The target is an HxlR family transcriptional regulator from Paenibacillus.

Target sequence: MTTAKSSNNYIPKTPLTIECNVEKTLEVLGGKWAFLVLRELFDGTQRFGALQRKITNVSPRALTSTLRHLEEHGVLERHVFPTVPVTVEYSLTPKGEDLHQILKEMKLWSAKWT

Starting antibody Fv, numbered sequentially along each chain: VH: QVQLQESGAEVMKPGASVKISCKATGYPIIQYFMEWVKQRPGHGLEWIGEIDTAEGLTYYNEKFKGKATFTADTSSNTAYMQLSSLTSEDSAVYYCARFSRVSAYWGQGTTLTVSS VL: DIELTQSPATLSVTPGDSVSLSCRASQSVSDYLHWYQQKSHESPRLLIKYADESVSGIPSRFSGSGSGTDFTLSINSVETEDFGMYFCQQRYDDQFTFGGGTKLEIK

In silico complex, binder last:
Amino acid sequence: MTTAKSSNNYIPKTPLTIECNVEKTLEVLGGKWAFLVLRELFDGTQRFGALQRKITNVSPRALTSTLRHLEEHGVLERHVFPTVPVTVEYSLTPKGEDLHQILKEMKLWSAKWT
Amino acid sequence: QVQLQESGAEVMKPGASVKISCKATGYPIIQYFMEWVKQRPGHGLEWIGEIDTAEGLTYYNEKFKGKATFTADTSSNTAYMQLSSLTSEDSAVYYCARFSRVSAYWGQGTTLTVSS
Amino acid sequence: DIELTQSPATLSVTPGDSVSLSCRASQSVSDYLHWYQQKSHESPRLLIKYADESVSGIPSRFSGSGSGTDFTLSINSVETEDFGMYFCQQRYDDQFTFGGGTKLEIK
């Protein structure tokens, strides 16, 4: 089973096992804060302070760890601009944008069953 | 091309404070976190903490909270770690480091000796 | 904190031997496990990243394997330049930790 890294919209080949493929997705989404960070970034580029303000009760340490986690998975990019003061922005990659539909379905399920 | 150059060895008395510098060349320090690591014989490597030099946020290993303080000067492209209230337990080699997905760069180490 | 336990503490070998060094995490770190070499009087050098990914400039005789809690660094046909300390590091959680190290020494 092989996947191409060049396109966000291709129909993926059947994975070796369904459990392995889902587990990889859960590694991306599985933290308490990852879903909430992604939700805010679907509204566009955000700064750290804006995310912290919008995500109730997240500590700076938890937010930092979550952003690093998502960046390492290629879901978001951290852009540093050498302005005065320095500007740091976070935005979704094409890989991250593809998660939008998954999170939308999770929200619909939750609205129905909880 | 990327190089982290630390300040020279220090000999200090108990109760004093010391400030170790880490000058980066080959990249602007605002692009990456700067890490600090302690190494003593028999105790291995201990992560002290990190600074997000762009956001100005600092994070410490709980063992070093109150002991270590991180700062950075973006105009000189230099990070700093201050160690306060020195004891013999603080005698060690101290590294600055930059960790990323593709690489790890380490300073040459600063030897700190605290003796009474 | 996630504890990393390296074994053995010391490994005495003859050049040309192939060896395996173990690193075990107290809880899963996924593949966020890195291996470093530290020779006497030098800074650590990254050998393997993310459990099994190669690093530019590192000889191919170094390889890594494992995921979750059990990790192995393998050195195929040890050379005299390979003697020194080897550390694993996890960067899975927000408190980075290192293993206690394995000393690779000449027999």

All structures and binding changes described here are computed, and none has been checked by measurement.

## Mutant 1

What does heavy Q31L + heavy F33L + light Y32S do to the starting design?

Prediction: Computed affinity falls sharply, and the start remains the incumbent. Originally, heavy Q31 grazes target R78 and V80, heavy F33 rests on target T64, and light Y32 hydrogen-bonds to target H73. Losing two aromatic rings may be costly, but the mutant cannot be placed reliably, so its contacts are unknown.

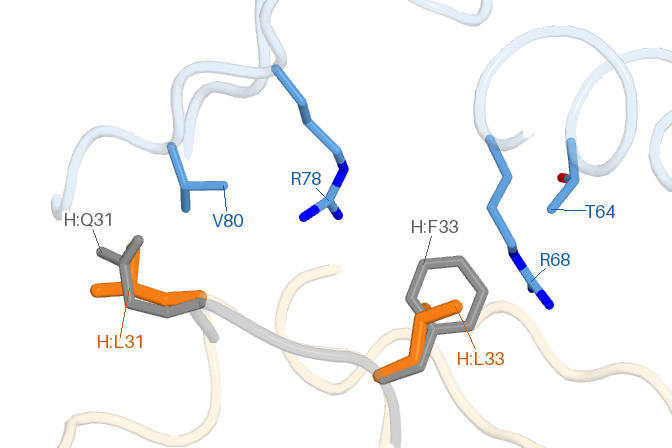
Heavy Q31L + heavy F33L overlaid on the earlier pose near target T64, R68, R78 and V80, with old side chains gray, new ones orange and target residues blue. Throughout, dashed lines are the polar contacts of just the one model drawn; the text counts only contacts that most of the models share.

## Mutant 2

How does heavy T53P + heavy E55L, in CDR-H2, fare?

Prediction: Modelled affinity rises, and both replacements enter the incumbent. Heavy E55 lay against target V88, while leucine reaches both V88 and F48. A nonpolar side chain plausibly suits this hydrophobic patch better than a carboxylate. Heavy 53 makes no lasting contact before or after, though proline could contribute by stiffening the loop.

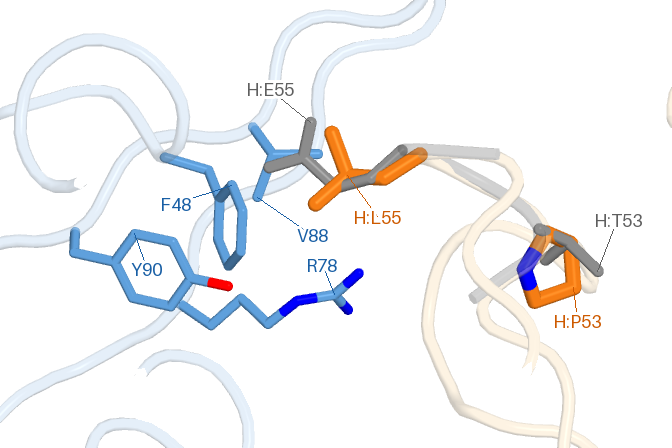
Heavy T53P + heavy E55L with target F48, R78, V88 and Y90.

## Mutant 3

What follows from heavy F33Y + heavy Y59S?

Prediction: A large fall in expected affinity, with no dependable structure. In the incumbent, heavy Y59 lies across target P60, R61 and T64, hydrogen-bonding to T64 and the P60 backbone. Serine is probably too short to do this, and the added hydroxyl at heavy 33 may also disturb packing at target T64.

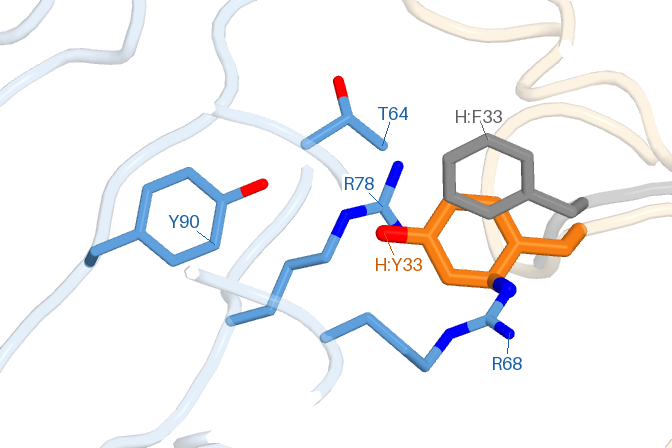
Heavy F33Y with target T64, R68, R78 and Y90.

## Mutant 4

What happens with heavy E50D + heavy A54G + heavy L55V?

Prediction: Computed affinity falls steeply, and the binding geometry is uncertain. Each replacement shortens a side chain. That could strain the salt bridge from heavy E50 to target R68 and pull heavy 55 away from target F48 and V88, while glycine may loosen the loop.

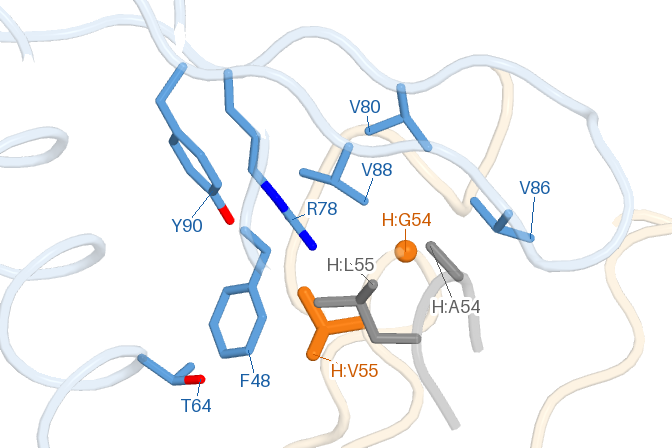
Heavy A54G + heavy L55V with target residues including F48, V80, V86 and V88.

## Mutant 5

How does heavy L57F + heavy R101G + light D94G compare with the incumbent?

Prediction: Its modelled affinity falls. Phenylalanine at heavy 57 keeps target F48 and adds P60. However, the glycines remove the hydrogen bond from heavy R101 to the target E72 backbone and the salt bridge from light D94 to target R61. Heavy Y59 and light Y32 also each lose a hydrogen bond. These losses seem to outweigh the gains, which include a bond from heavy Q31 to the target V80 backbone.

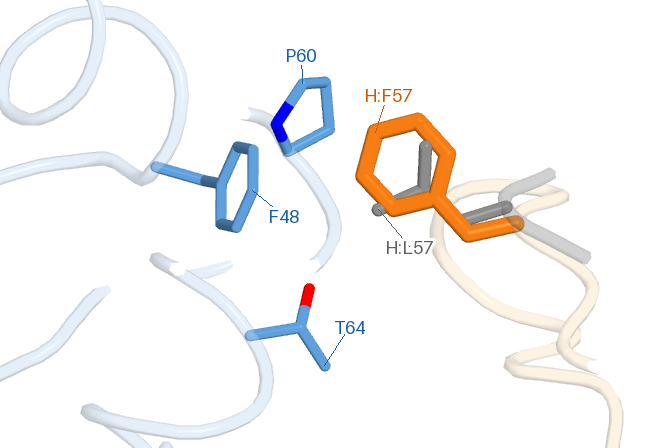
Heavy L57F with target F48, P60 and T64.

## Mutant 6

Which way does heavy F33L + light Y32T move binding?

Prediction: Expected affinity falls. Leucine only brushes target T64, where heavy F33 was seated. Threonine loses the hydrogen bonds that light Y32 makes to target H69 and H73 in the incumbent. The smaller side chains apparently lack the reach of the rings, and a new salt bridge from light R91 to target E72 does not compensate.

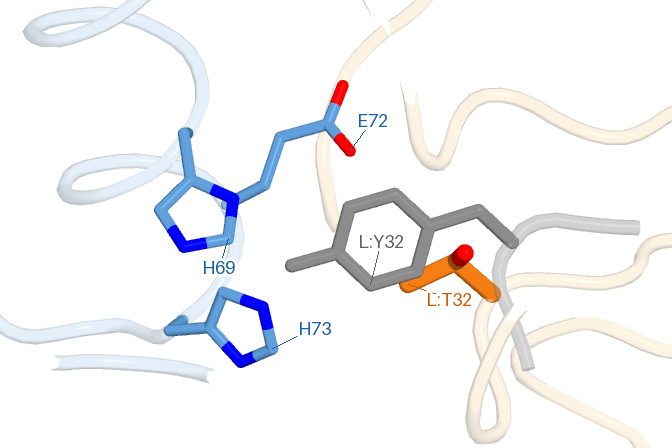
Light Y32T with target H69, E72 and H73.

## Mutant 7

What comes of heavy L55F + heavy Y59W?

Prediction: Computed affinity falls a long way, leaving no trustworthy pose. Phenylalanine may crowd target F48 and V88. Tryptophan is bulkier than tyrosine and lacks its hydroxyl, so it may not preserve the hydrogen bonds to target P60 and T64. Either replacement could be responsible.

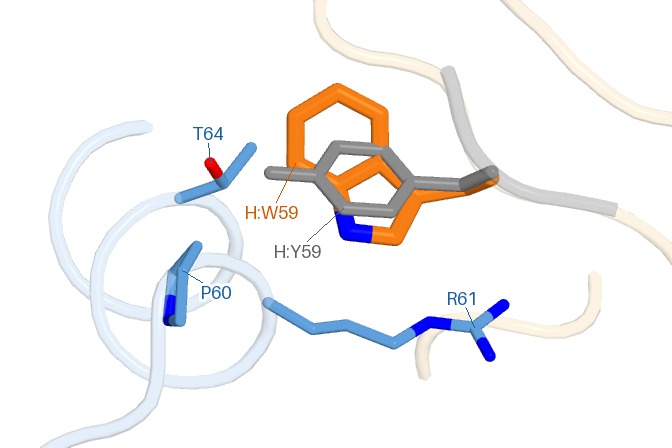
Heavy Y59W overlaid on the earlier pose beside target P60, R61 and T64.

## Mutant 8

What is the effect of heavy I30L + heavy Y59R?

Prediction: There is a steep fall in modelled affinity, and the complex is unresolved. Arginine would bring a positive charge close to target R61, where the tyrosine ring lay. Heavy I30 nestles against target V80, P82 and V86, and leucine's different branching might alter that fit.

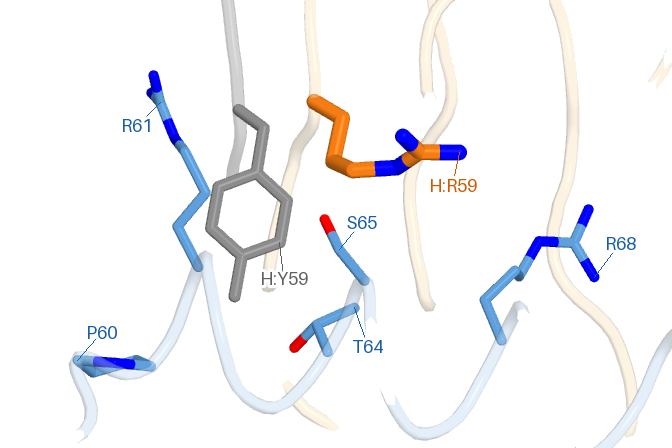
Heavy Y59R with target P60, R61, T64, S65 and R68.

## Mutant 9

Where does light S30A + light Y50L lead?

Prediction: Expected affinity is essentially unchanged, and the incumbent stays. Alanine gives up the hydrogen bond from light S30 to target E27 but still sits against that residue. Leucine loses the faint contact of light Y50 with target E72. Neither interaction appears decisive in this design.

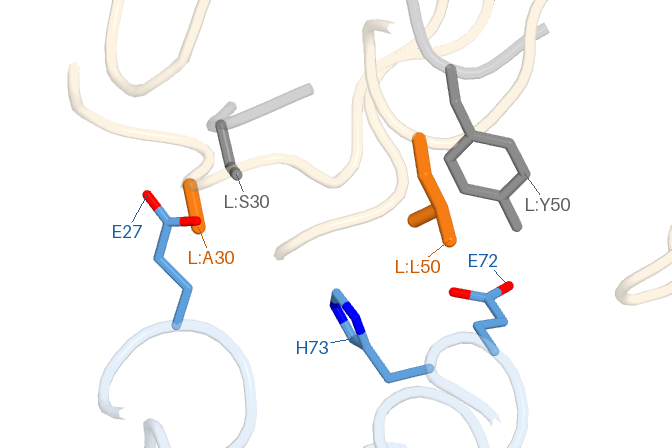
Light S30A + light Y50L with target E27, E72 and H73.

## Mutant 10

What about heavy L57Q + light Y50I?

Prediction: Computed affinity falls. The contacts do not explain this, since heavy 57 still meets target F48 and light 50 still skims target E72. Polar glutamine may be a poorer partner than leucine for an aromatic ring, but that replacement is not tested alone.

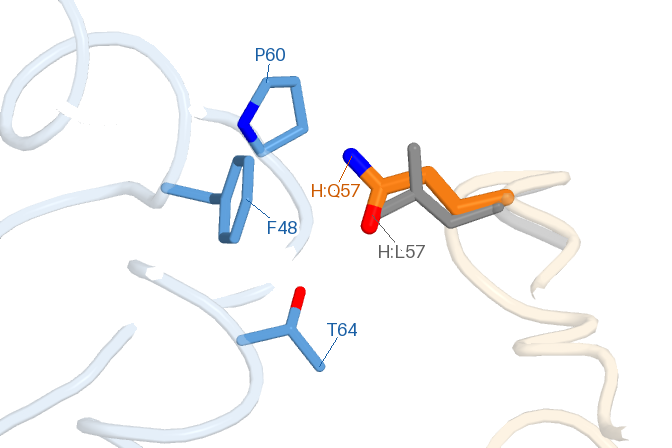
Heavy L57Q with target F48, P60 and T64.

## Mutant 11

How does binding respond to heavy I30Q + light S30Y + light D94Q?

Prediction: Modelled affinity falls greatly, and no reliable arrangement emerges. Heavy I30Q would put a polar group against hydrophobic target V80, P82 and V86. Light D94Q removes the charge that pairs with target R61, and light S30Y adds bulk beside target E27. Any of these could contribute.

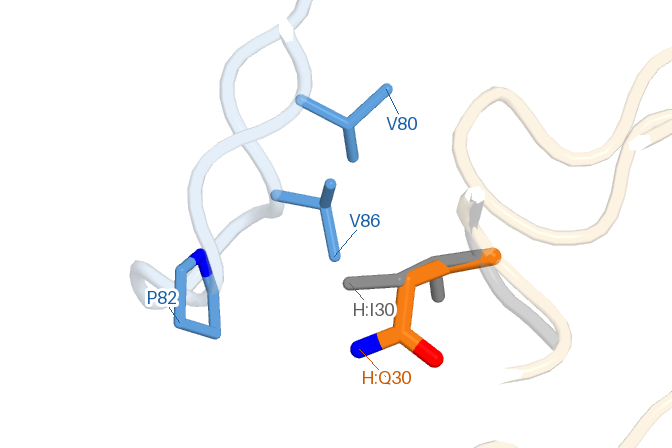
Heavy I30Q overlaid on the earlier pose near target V80, P82 and V86.

## Mutant 12

What does heavy L55V + light S30L yield?

Prediction: Expected affinity falls far below the incumbent's, and the new contacts cannot be read with confidence. Valine may be too short to span target F48 and V88, consistent with mutant 4. Leucine may also be too large beside target E27, where alanine was tolerated.

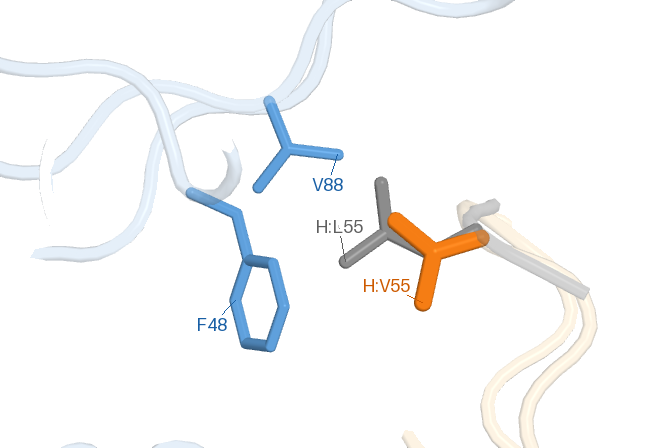
Heavy L55V with target F48 and V88.

## Mutant 13

How does heavy V102K + light D93S + light Q95T turn out?

Prediction: Computed affinity rises, making this mutant the incumbent. None of the new residues, in CDR-H3 and CDR-L3, holds a steady target contact, and of the old ones only light Q95 grazed target R61. The effect therefore looks indirect, perhaps through loop shape or charge. Heavy E50 takes over the salt bridge to target R61 from light D94, light Y50 settles against target E72, and the light Y92 backbone hydrogen-bonds to target H69. No single replacement can be credited.

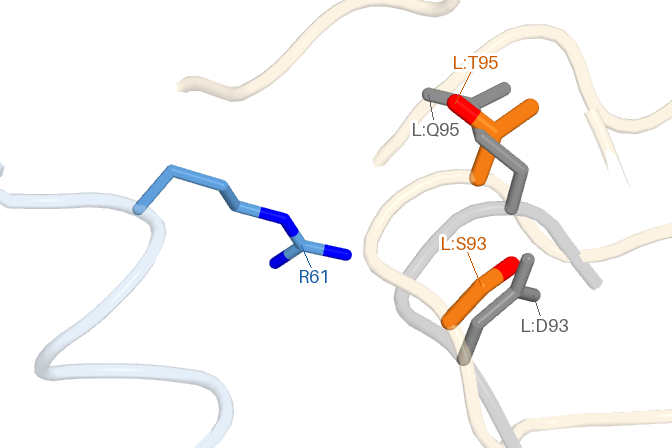
Light D93S + light Q95T with target R61.

## Mutant 14

What results from heavy I30K + heavy F33T + light Y92F?

Prediction: A sharp fall in modelled affinity, without a credible pose. Lysine would bring charge to target V80, P82 and V86, while threonine removes the ring at target T64. Light Y92 bonds to target H69 through its backbone, which phenylalanine retains, so the heavy replacements are the likelier causes.

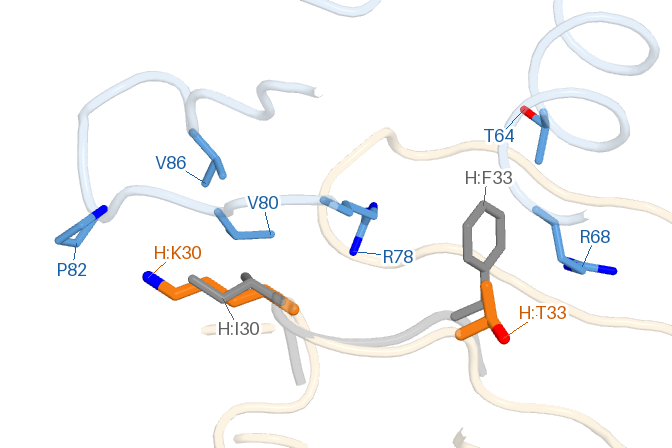
Heavy I30K + heavy F33T with target residues including T64, V80, P82 and V86.

## Mutant 15

What does heavy I30K + light D31S + light Y50D do?

Prediction: Expected affinity falls heavily, and the placement is uncertain. Lysine again faces a hydrophobic patch. Aspartate could repel target E72, which light Y50 now touches and hydrogen-bonds to. Light D31 only brushes target H73, so its replacement may matter less.

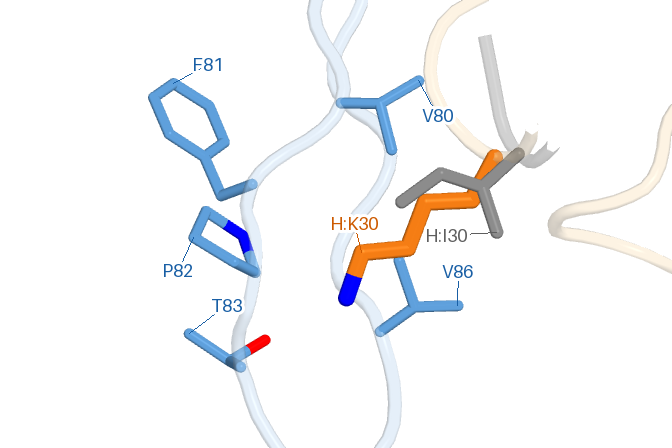
Heavy I30K with target V80, F81, P82, T83 and V86.

## What the target wants

The best design is mutant 13, with predicted affinity far above the start. It carries heavy T53P + heavy E55L + heavy V102K + light D93S + light Q95T.

Final sequence: VH: QVQLQESGAEVMKPGASVKISCKATGYPIIQYFMEWVKQRPGHGLEWIGEIDPALGLTYYNEKFKGKATFTADTSSNTAYMQLSSLTSEDSAVYYCARFSRKSAYWGQGTTLTVSS VL: DIELTQSPATLSVTPGDSVSLSCRASQSVSDYLHWYQQKSHESPRLLIKYADESVSGIPSRFSGSGSGTDFTLSINSVETEDFGMYFCQQRYSDTFTFGGGTKLEIK

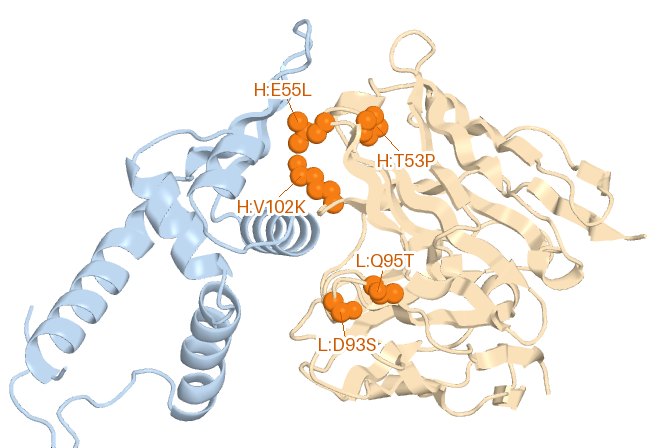
The final complex, with the target pale blue, the binder pale orange and side chains that differ from the start as orange spheres.

Because every mutant combines replacements, preferences at single positions are inferences. The predictions favor medium-sized hydrophobic side chains on the target's nonpolar patches: heavy I30 at target V80, P82 and V86, heavy L55 at target F48 and V88, and heavy L57 at target F48. Along the target's helices they favor aromatics: heavy F33 and Y59 around target T64, and light Y32 at target H69 and H73.

The favored design also pairs heavy E50 with target R61 and R68, and heavy D52, which was never varied, with target R78. Heavy R101 and light Y50 hold target E72, while light D94 hydrogen-bonds to target R61 and S65. Loop positions without direct contacts are worth varying too.

The predictions argue against polar or charged residues at heavy 30, valine or phenylalanine at heavy 55, bulk at light 30, and giving up the rings of heavy F33, heavy Y59 or light Y32.